# Nanobody variants against Thermoplasma volcanium acylphosphatase

Target acylphosphatase: MLTTRRVRFYGRVQGINFRSNTLVKALELGVKGWIKNLPDGSVEALFSGESEQIEKLISYCVSNMPYAEVKRYDVYIEPYTEFQDFQIKR

Starting nanobody, numbered sequentially along the chain: QVQLVESGGGLVQPGGSLRLSCAASGFTFSDYLMIWVRQAPGKGPEWIAFIYEDTSANRDDSTKGRFTISRDNAKNTLYLQMTSLKPEDTALYYCARYDGERGRVDYRGPGTQVTVSS

Predicted complex (target, then binder):
Amino acid sequence: MLTTRRVRFYGRVQGINFRSNTLVKALELGVKGWIKNLPDGSVEALFSGESEQIEKLISYCVSNMPYAEVKRYDVYIEPYTEFQDFQIKR
Amino acid sequence: QVQLVESGGGLVQPGGSLRLSCAASGFTFSDYLMIWVRQAPGKGPEWIAFIYEDTSANRDDSTKGRFTISRDNAKNTLYLQMTSLKPEDTALYYCARYDGERGRVDYRGPGTQVTVSS
Repeated sequence: MLTTRRVRFYGRVQGINFRSNTLVKALELGVKGWIKNLPDGSVEALFSGESEQIEKLISYCVSNMPYAEVKRYDVYIEPYTEFQDFQIKR
Repeated sequence: QVQLVESGGGLVQPGGSLRLSCAASGFTFSDYLMIWVRQAPGKGPEWIAFIYEDTSANRDDSTKGRFTISRDNAKNTLYLQMTSLKPEDTALYYCARYDGERGRVDYRGPGTQVTVSS
């Protein structure tokens, strides 16, 4: 099932290659979309693709990200949007 | 100017091994996600594997366990170790640089031909 999810990660999530490691994992899983740092120190992402692969990507970000400490995260389901690949936004 | 130059291809028998190299210049090699891509005649490009820093992954299930991507940042060189080669692996192999800010490949090399035939 194809879906698009907006996710916001809070905690120690900036300055530790969070976005770059998410990019590699997204490319491995075939999840498309984008990820960016927000001014308040959180990280926002839009994940688009197969629901199961998006769940694996979120789990990686929360539980297996080197040096990260995700204290909480929010997930919002959005209408499916097709992306060409995965982008790190500034 | 960014330059990527592949080498190490050739004619090999089924079951054989090859190690491909990609020499990079004109950019800070260690900062980029790098990709090995192959393209057989009449087919679209196929991403085989990619690497960023100490994290790598194979995208193509048919090459898992047979093809291993690695890099040597001191030598500005990307590698693809291929084993147990099959006729289906016959293709042009090239390396590519991924522009994470634009979400796409921005440079590729001319490629090196790998031909697997009995």

All structures and outcomes here come from computation, and none from experiment.

## CDR3 beside the target's strand

Problem: The starting nanobody is the first working design, and its Gly103 only grazes target Asp85, Phe86 and Gln87. What is the likely effect of Gly103Glu?

Solution: A predicted loss in binding. The variant cannot be placed reliably on the target, perhaps because there is little room for a side chain here.

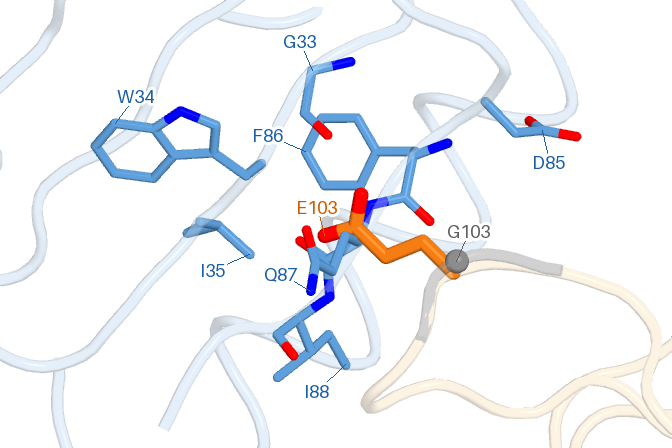
Gly103Glu is overlaid on the working design's pose, with the old residue gray, the new one orange and target residues, including Asp85, Phe86 and Gln87, blue. Throughout, dashed lines are the polar contacts of just the one model drawn; the text goes by what most predictions agree on, which may be fewer bonds.

Problem: Does Gly103Tyr, which puts an aromatic ring at the same spot, leave binding intact?

Solution: No, it is predicted to impair binding. The pose is uncertain, but similar results for an acid and a ring suggest a need for glycine's smallness or flexibility.

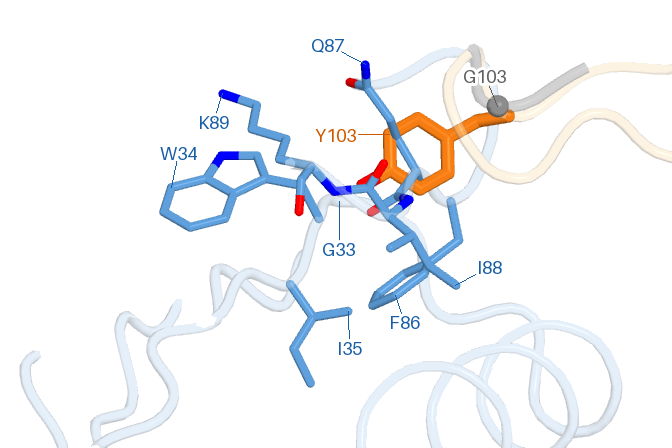
Gly103Tyr is overlaid on the working design's pose near target Trp34, Phe86 and Gln87.

## CDR2 along the target's helix

Problem: Binder Phe50 rests against target Val24, Leu27 and Glu28. True or false: the Phe50Ser variant is expected to bind less tightly than the working design.

Solution: True, predicted binding is weaker. No dependable pose emerges, and small, polar serine probably leaves this largely nonpolar patch uncovered.

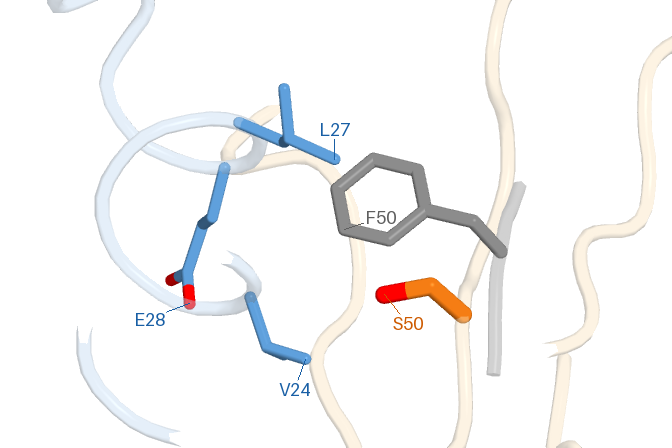
Phe50Ser is shown with target Val24, Leu27 and Glu28.

Problem: Phe50Tyr adds a hydroxyl to that same ring. Determine whether this variant retains, exceeds or falls short of the working design's predicted binding.

Solution: It falls short. Its contacts are unresolved, though the hydroxyl may crowd the site or be buried without a partner.

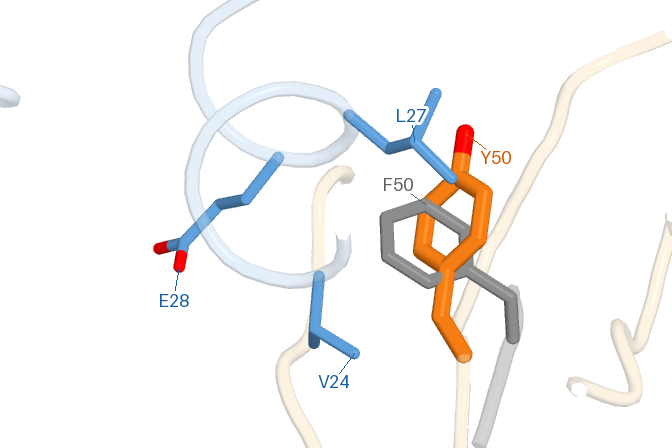
Phe50Tyr appears beside target Val24, Leu27 and Glu28.

Problem: Consider Thr55Leu, where the binder's threonine touches target Val24. Does it raise, lower or preserve binding?

Solution: It lowers predicted binding, and the placement is unreliable. Threonine branches at its first side-chain carbon and leucine one carbon further out, a shape that may fit less well.

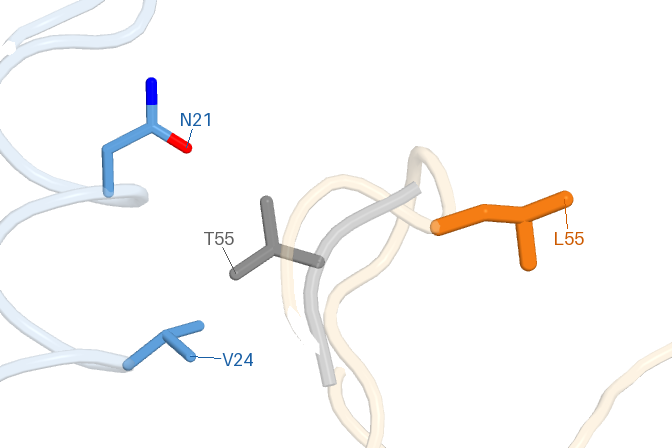
Thr55Leu is superimposed on the working design's pose beside target Asn21 and Val24.

## Contacts across the helix, strand and loops

Problem: In CDR3, binder Tyr98 lies against target Leu23, Leu27 and Asp85 and hydrogen-bonds to the backbone of Phe86. What is the likely effect of Tyr98Arg?

Solution: A predicted loss, with no trustworthy pose. Arginine can donate hydrogen bonds, but its flexible, charged side chain probably suits the target's leucines poorly.

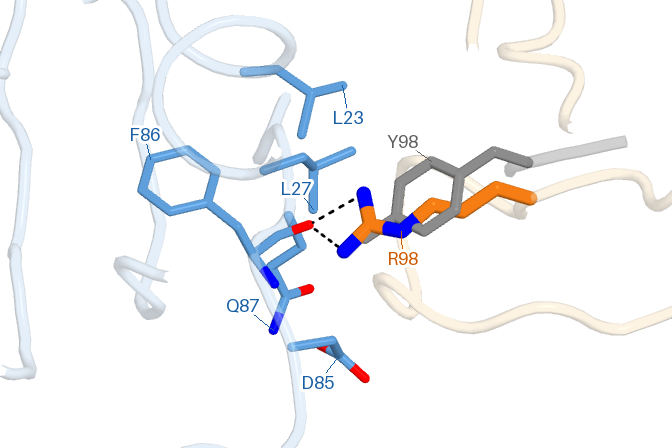
Tyr98Arg is shown with target Leu23, Leu27, Asp85 and Phe86.

Problem: Does Tyr98Ile, which offers those leucines a nonpolar neighbor, leave binding intact?

Solution: No, modelled binding suffers. The geometry is in doubt, but isoleucine lacks tyrosine's reach and hydroxyl, so nonpolar character alone seems insufficient.

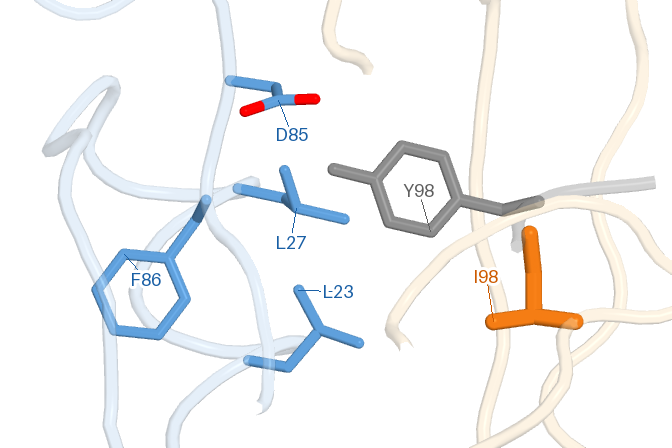
Tyr98Ile appears with target Leu23, Leu27, Asp85 and Phe86.

Problem: Phe50Lys replaces the binder's ring over target Val24, Leu27 and Glu28 with a positive side chain. True or false: this variant is expected to bind less tightly than the working design.

Solution: True. The prediction settles on no clear pose, and any attraction to Glu28 apparently fails to repay the loss of the ring.

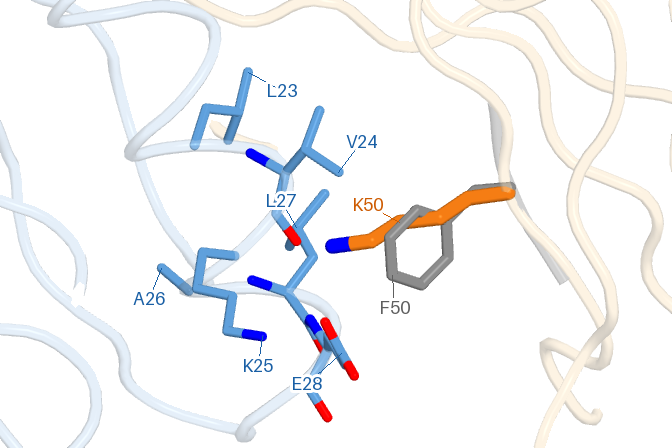
Phe50Lys is overlaid on the working design's pose near target Val24, Leu27 and Glu28.

Problem: In CDR3, binder Glu101 leans on target Arg90 and forms a salt bridge with it, while its backbone hydrogen-bonds to target Gln87. Determine whether Glu101Ile retains, exceeds or falls short of the working design's predicted binding.

Solution: It falls short. New contacts cannot be assigned, but losing the charge that pairs with Arg90 is a plausible cause.

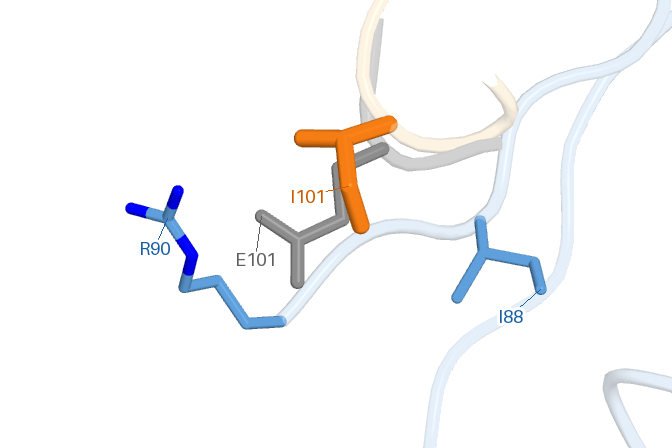
Glu101Ile is shown with target Ile88 and Arg90.

Problem: Consider Gly103Asn, at the binder glycine that skims target Asp85, Phe86 and Gln87. Does it raise, lower or preserve binding?

Solution: It lowers computed binding and leaves the pose unsettled. Even a modest, neutral side chain seems hard to accommodate.

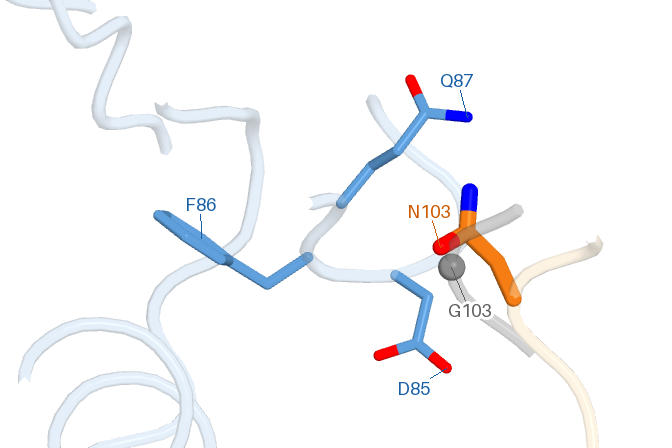
Gly103Asn appears beside target Asp85, Phe86 and Gln87.

Problem: What is the likely effect of Glu101Phe, which offers target Arg90 a ring in place of its salt-bridge partner?

Solution: A predicted loss, without a reliable pose. Rings can stack against arginine, but an opposite charge appears to serve better here.

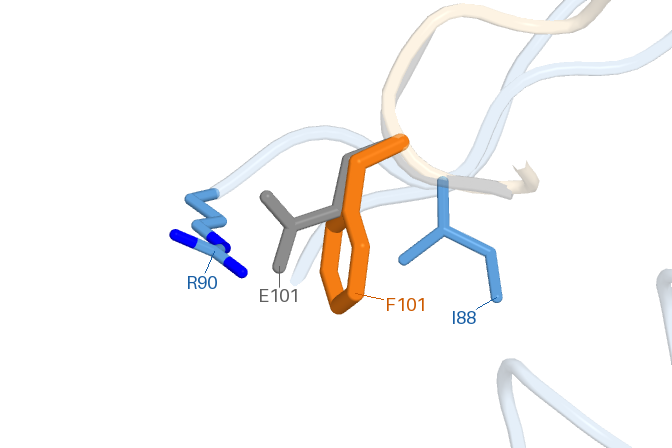
Glu101Phe is shown with target Ile88 and Arg90.

## The helix-facing residues of CDR1 and CDR2

Problem: Does Phe50Ile, which keeps a nonpolar binder residue facing target Val24, Leu27 and Glu28, leave binding intact?

Solution: No, it is expected to impair binding. The arrangement is uncertain, though a short, branched chain may cover less of the helix than a flat ring.

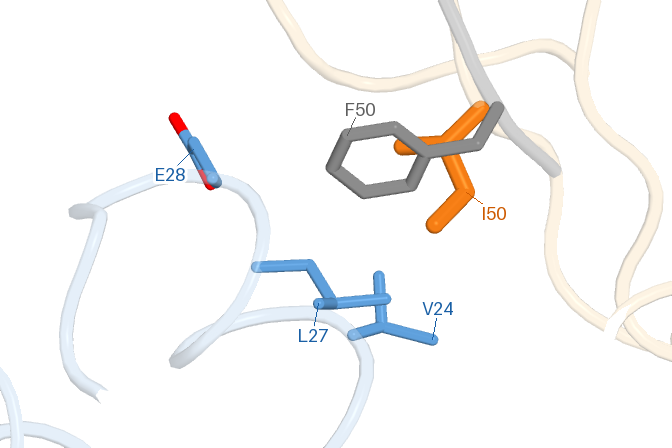
Phe50Ile is superimposed on the working design's pose beside target Val24, Leu27 and Glu28.

Problem: Thr55Pro replaces the binder threonine touching target Val24. True or false: this variant is expected to bind less tightly than the working design.

Solution: True, predicted binding weakens and no firm placement emerges. Proline restricts the backbone and removes its amide hydrogen, which may distort CDR2.

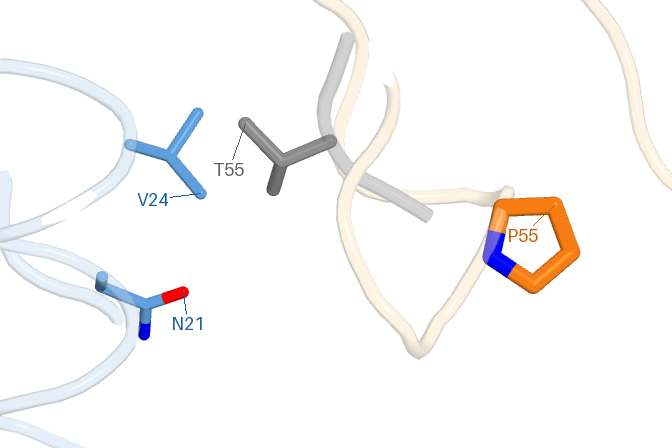
Thr55Pro is overlaid on the working design's pose near target Asn21 and Val24.

Problem: Thr55Ile puts a larger, nonpolar residue at that same contact. Determine whether this variant retains, exceeds or falls short of the working design's predicted binding.

Solution: It exceeds it and becomes the working design. Binder Ile55 keeps target Val24 and also reaches Ser20 and Asn21, although binder Tyr98 loses touch with target Leu23. Unlike leucine or proline, isoleucine keeps threonine's branching, which probably directs its added surface toward the helix.

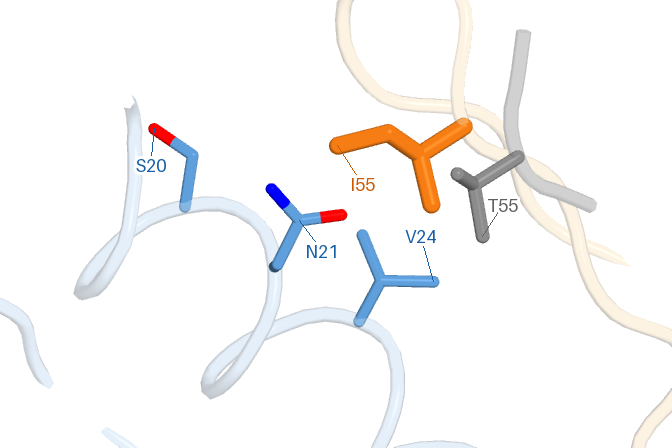
Thr55Ile is shown with target Ser20, Asn21 and Val24.

Problem: Consider Leu33Phe in CDR1, where the binder's leucine nestles against target Leu23 and Leu27. Does it raise, lower or preserve binding?

Solution: It lowers predicted binding sharply. The variant has no dependable pose, and the rigid ring may be too bulky for this leucine cluster.

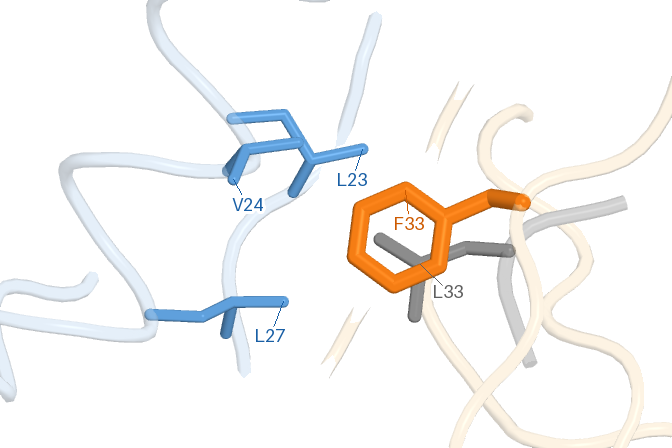
Leu33Phe appears with target Leu23, Val24 and Leu27.

Problem: Binder Phe50 still covers target Val24, Leu27 and Glu28. What is the likely effect of Phe50Leu?

Solution: A loss in modelled binding. Contacts remain unclear, but the result again suggests that the ring's shape matters.

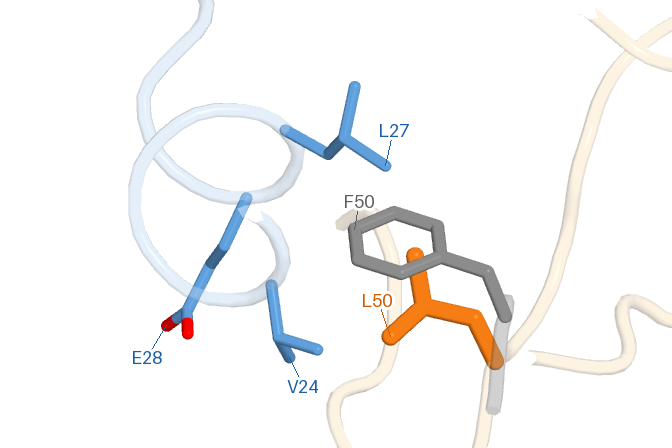
Phe50Leu is shown with target Val24, Leu27 and Glu28.

## CDR3 and CDR2 around the target's leucines

Problem: In CDR3, binder Gly100 shares a backbone-to-backbone hydrogen bond with target Ile88. Does Gly100Val leave binding intact?

Solution: Yes, and predicted binding improves greatly, so the edit joins Thr55Ile in the working design. Val100 keeps the hydrogen bond and now presses against target Leu23, while binder Tyr52 loses contact with target Val24. Valine probably fills nonpolar space that glycine leaves empty, and may also steady the loop.

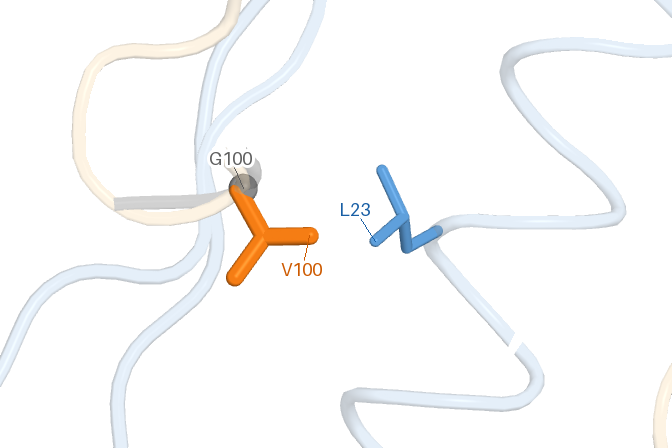
Gly100Val appears beside target Leu23.

Problem: Binder Phe50 now touches target Leu27 and Glu28. True or false: Phe50Ile, made in this new background, is expected to bind less tightly than the working design.

Solution: True, predicted binding is weaker. Ile50 touches only Leu27, and binder Trp47 shifts from Leu27 to Glu28. Binder Arg59 loses its hydrogen bond to the Leu27 backbone, and binder Lys64 its salt bridge with Glu28. The ring may therefore help position its neighbors.

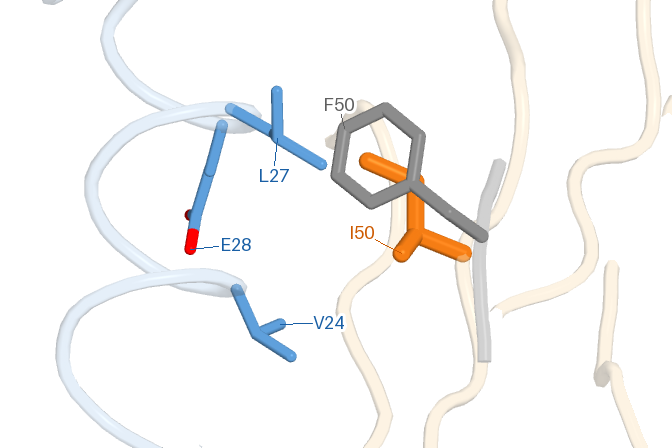
Phe50Ile is shown with target Val24, Leu27 and Glu28.

Problem: In CDR2, binder Tyr52 sits against target Ser20 and Leu23. Determine whether Tyr52Thr retains, exceeds or falls short of the working design's predicted binding.

Solution: It falls far short. Thr52 merely brushes target Val24, binder Leu33 loses target Leu23 and Leu27, and binder Ile55 loses target Ser20. The large ring seems to support packing well beyond its own contacts.

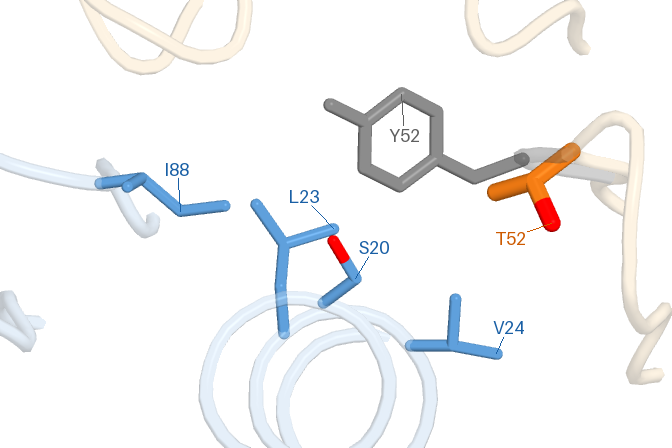
Tyr52Thr appears with target Ser20, Leu23, Val24 and Ile88.

## The whole interface

The best design carries Thr55Ile and Gly100Val. It is predicted to bind far better than the start, with a confidently modelled interface.

Final sequence: QVQLVESGGGLVQPGGSLRLSCAASGFTFSDYLMIWVRQAPGKGPEWIAFIYEDISANRDDSTKGRFTISRDNAKNTLYLQMTSLKPEDTALYYCARYDVERGRVDYRGPGTQVTVSS

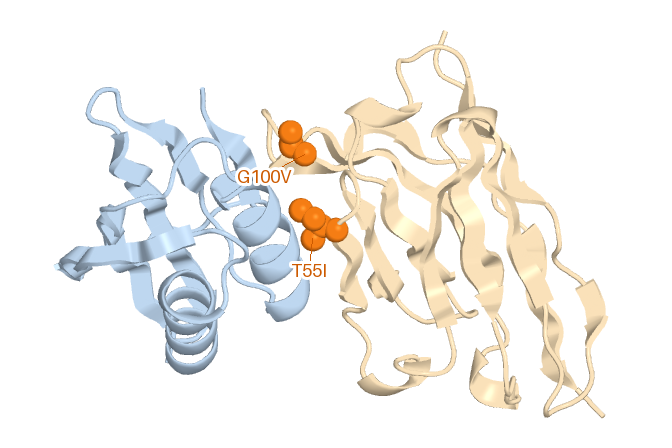
The final complex shows the target in pale blue and the binder in pale orange, with the side chains from Thr55Ile and Gly100Val as orange spheres.

The predictions favor close-fitting, mostly nonpolar cover for the target's helix from Ser20 to Glu28. On the binder, that means leucine at 33, phenylalanine at 50, tyrosine at 52, isoleucine at 55 and valine at 100, with Tyr98 linking the helix to the backbone of target Phe86.

They also favor an acid at binder 101 opposite target Arg90, alongside backbone hydrogen bonds from binder 100 and 101 to target Ile88 and Gln87. Other modelled contacts, untested by edits, include binder Trp47 and Arg59 with target Leu27, binder Glu53 with target Ser20, and binder Lys64 with target Glu28.

In the binder, the predictions argue against adding a side chain at 103, replacing the aromatic residues at 50, 52 or 98, putting a ring at 33, making 101 nonpolar, or using leucine or proline at 55. Added nonpolar bulk appears to help only where its shape fits.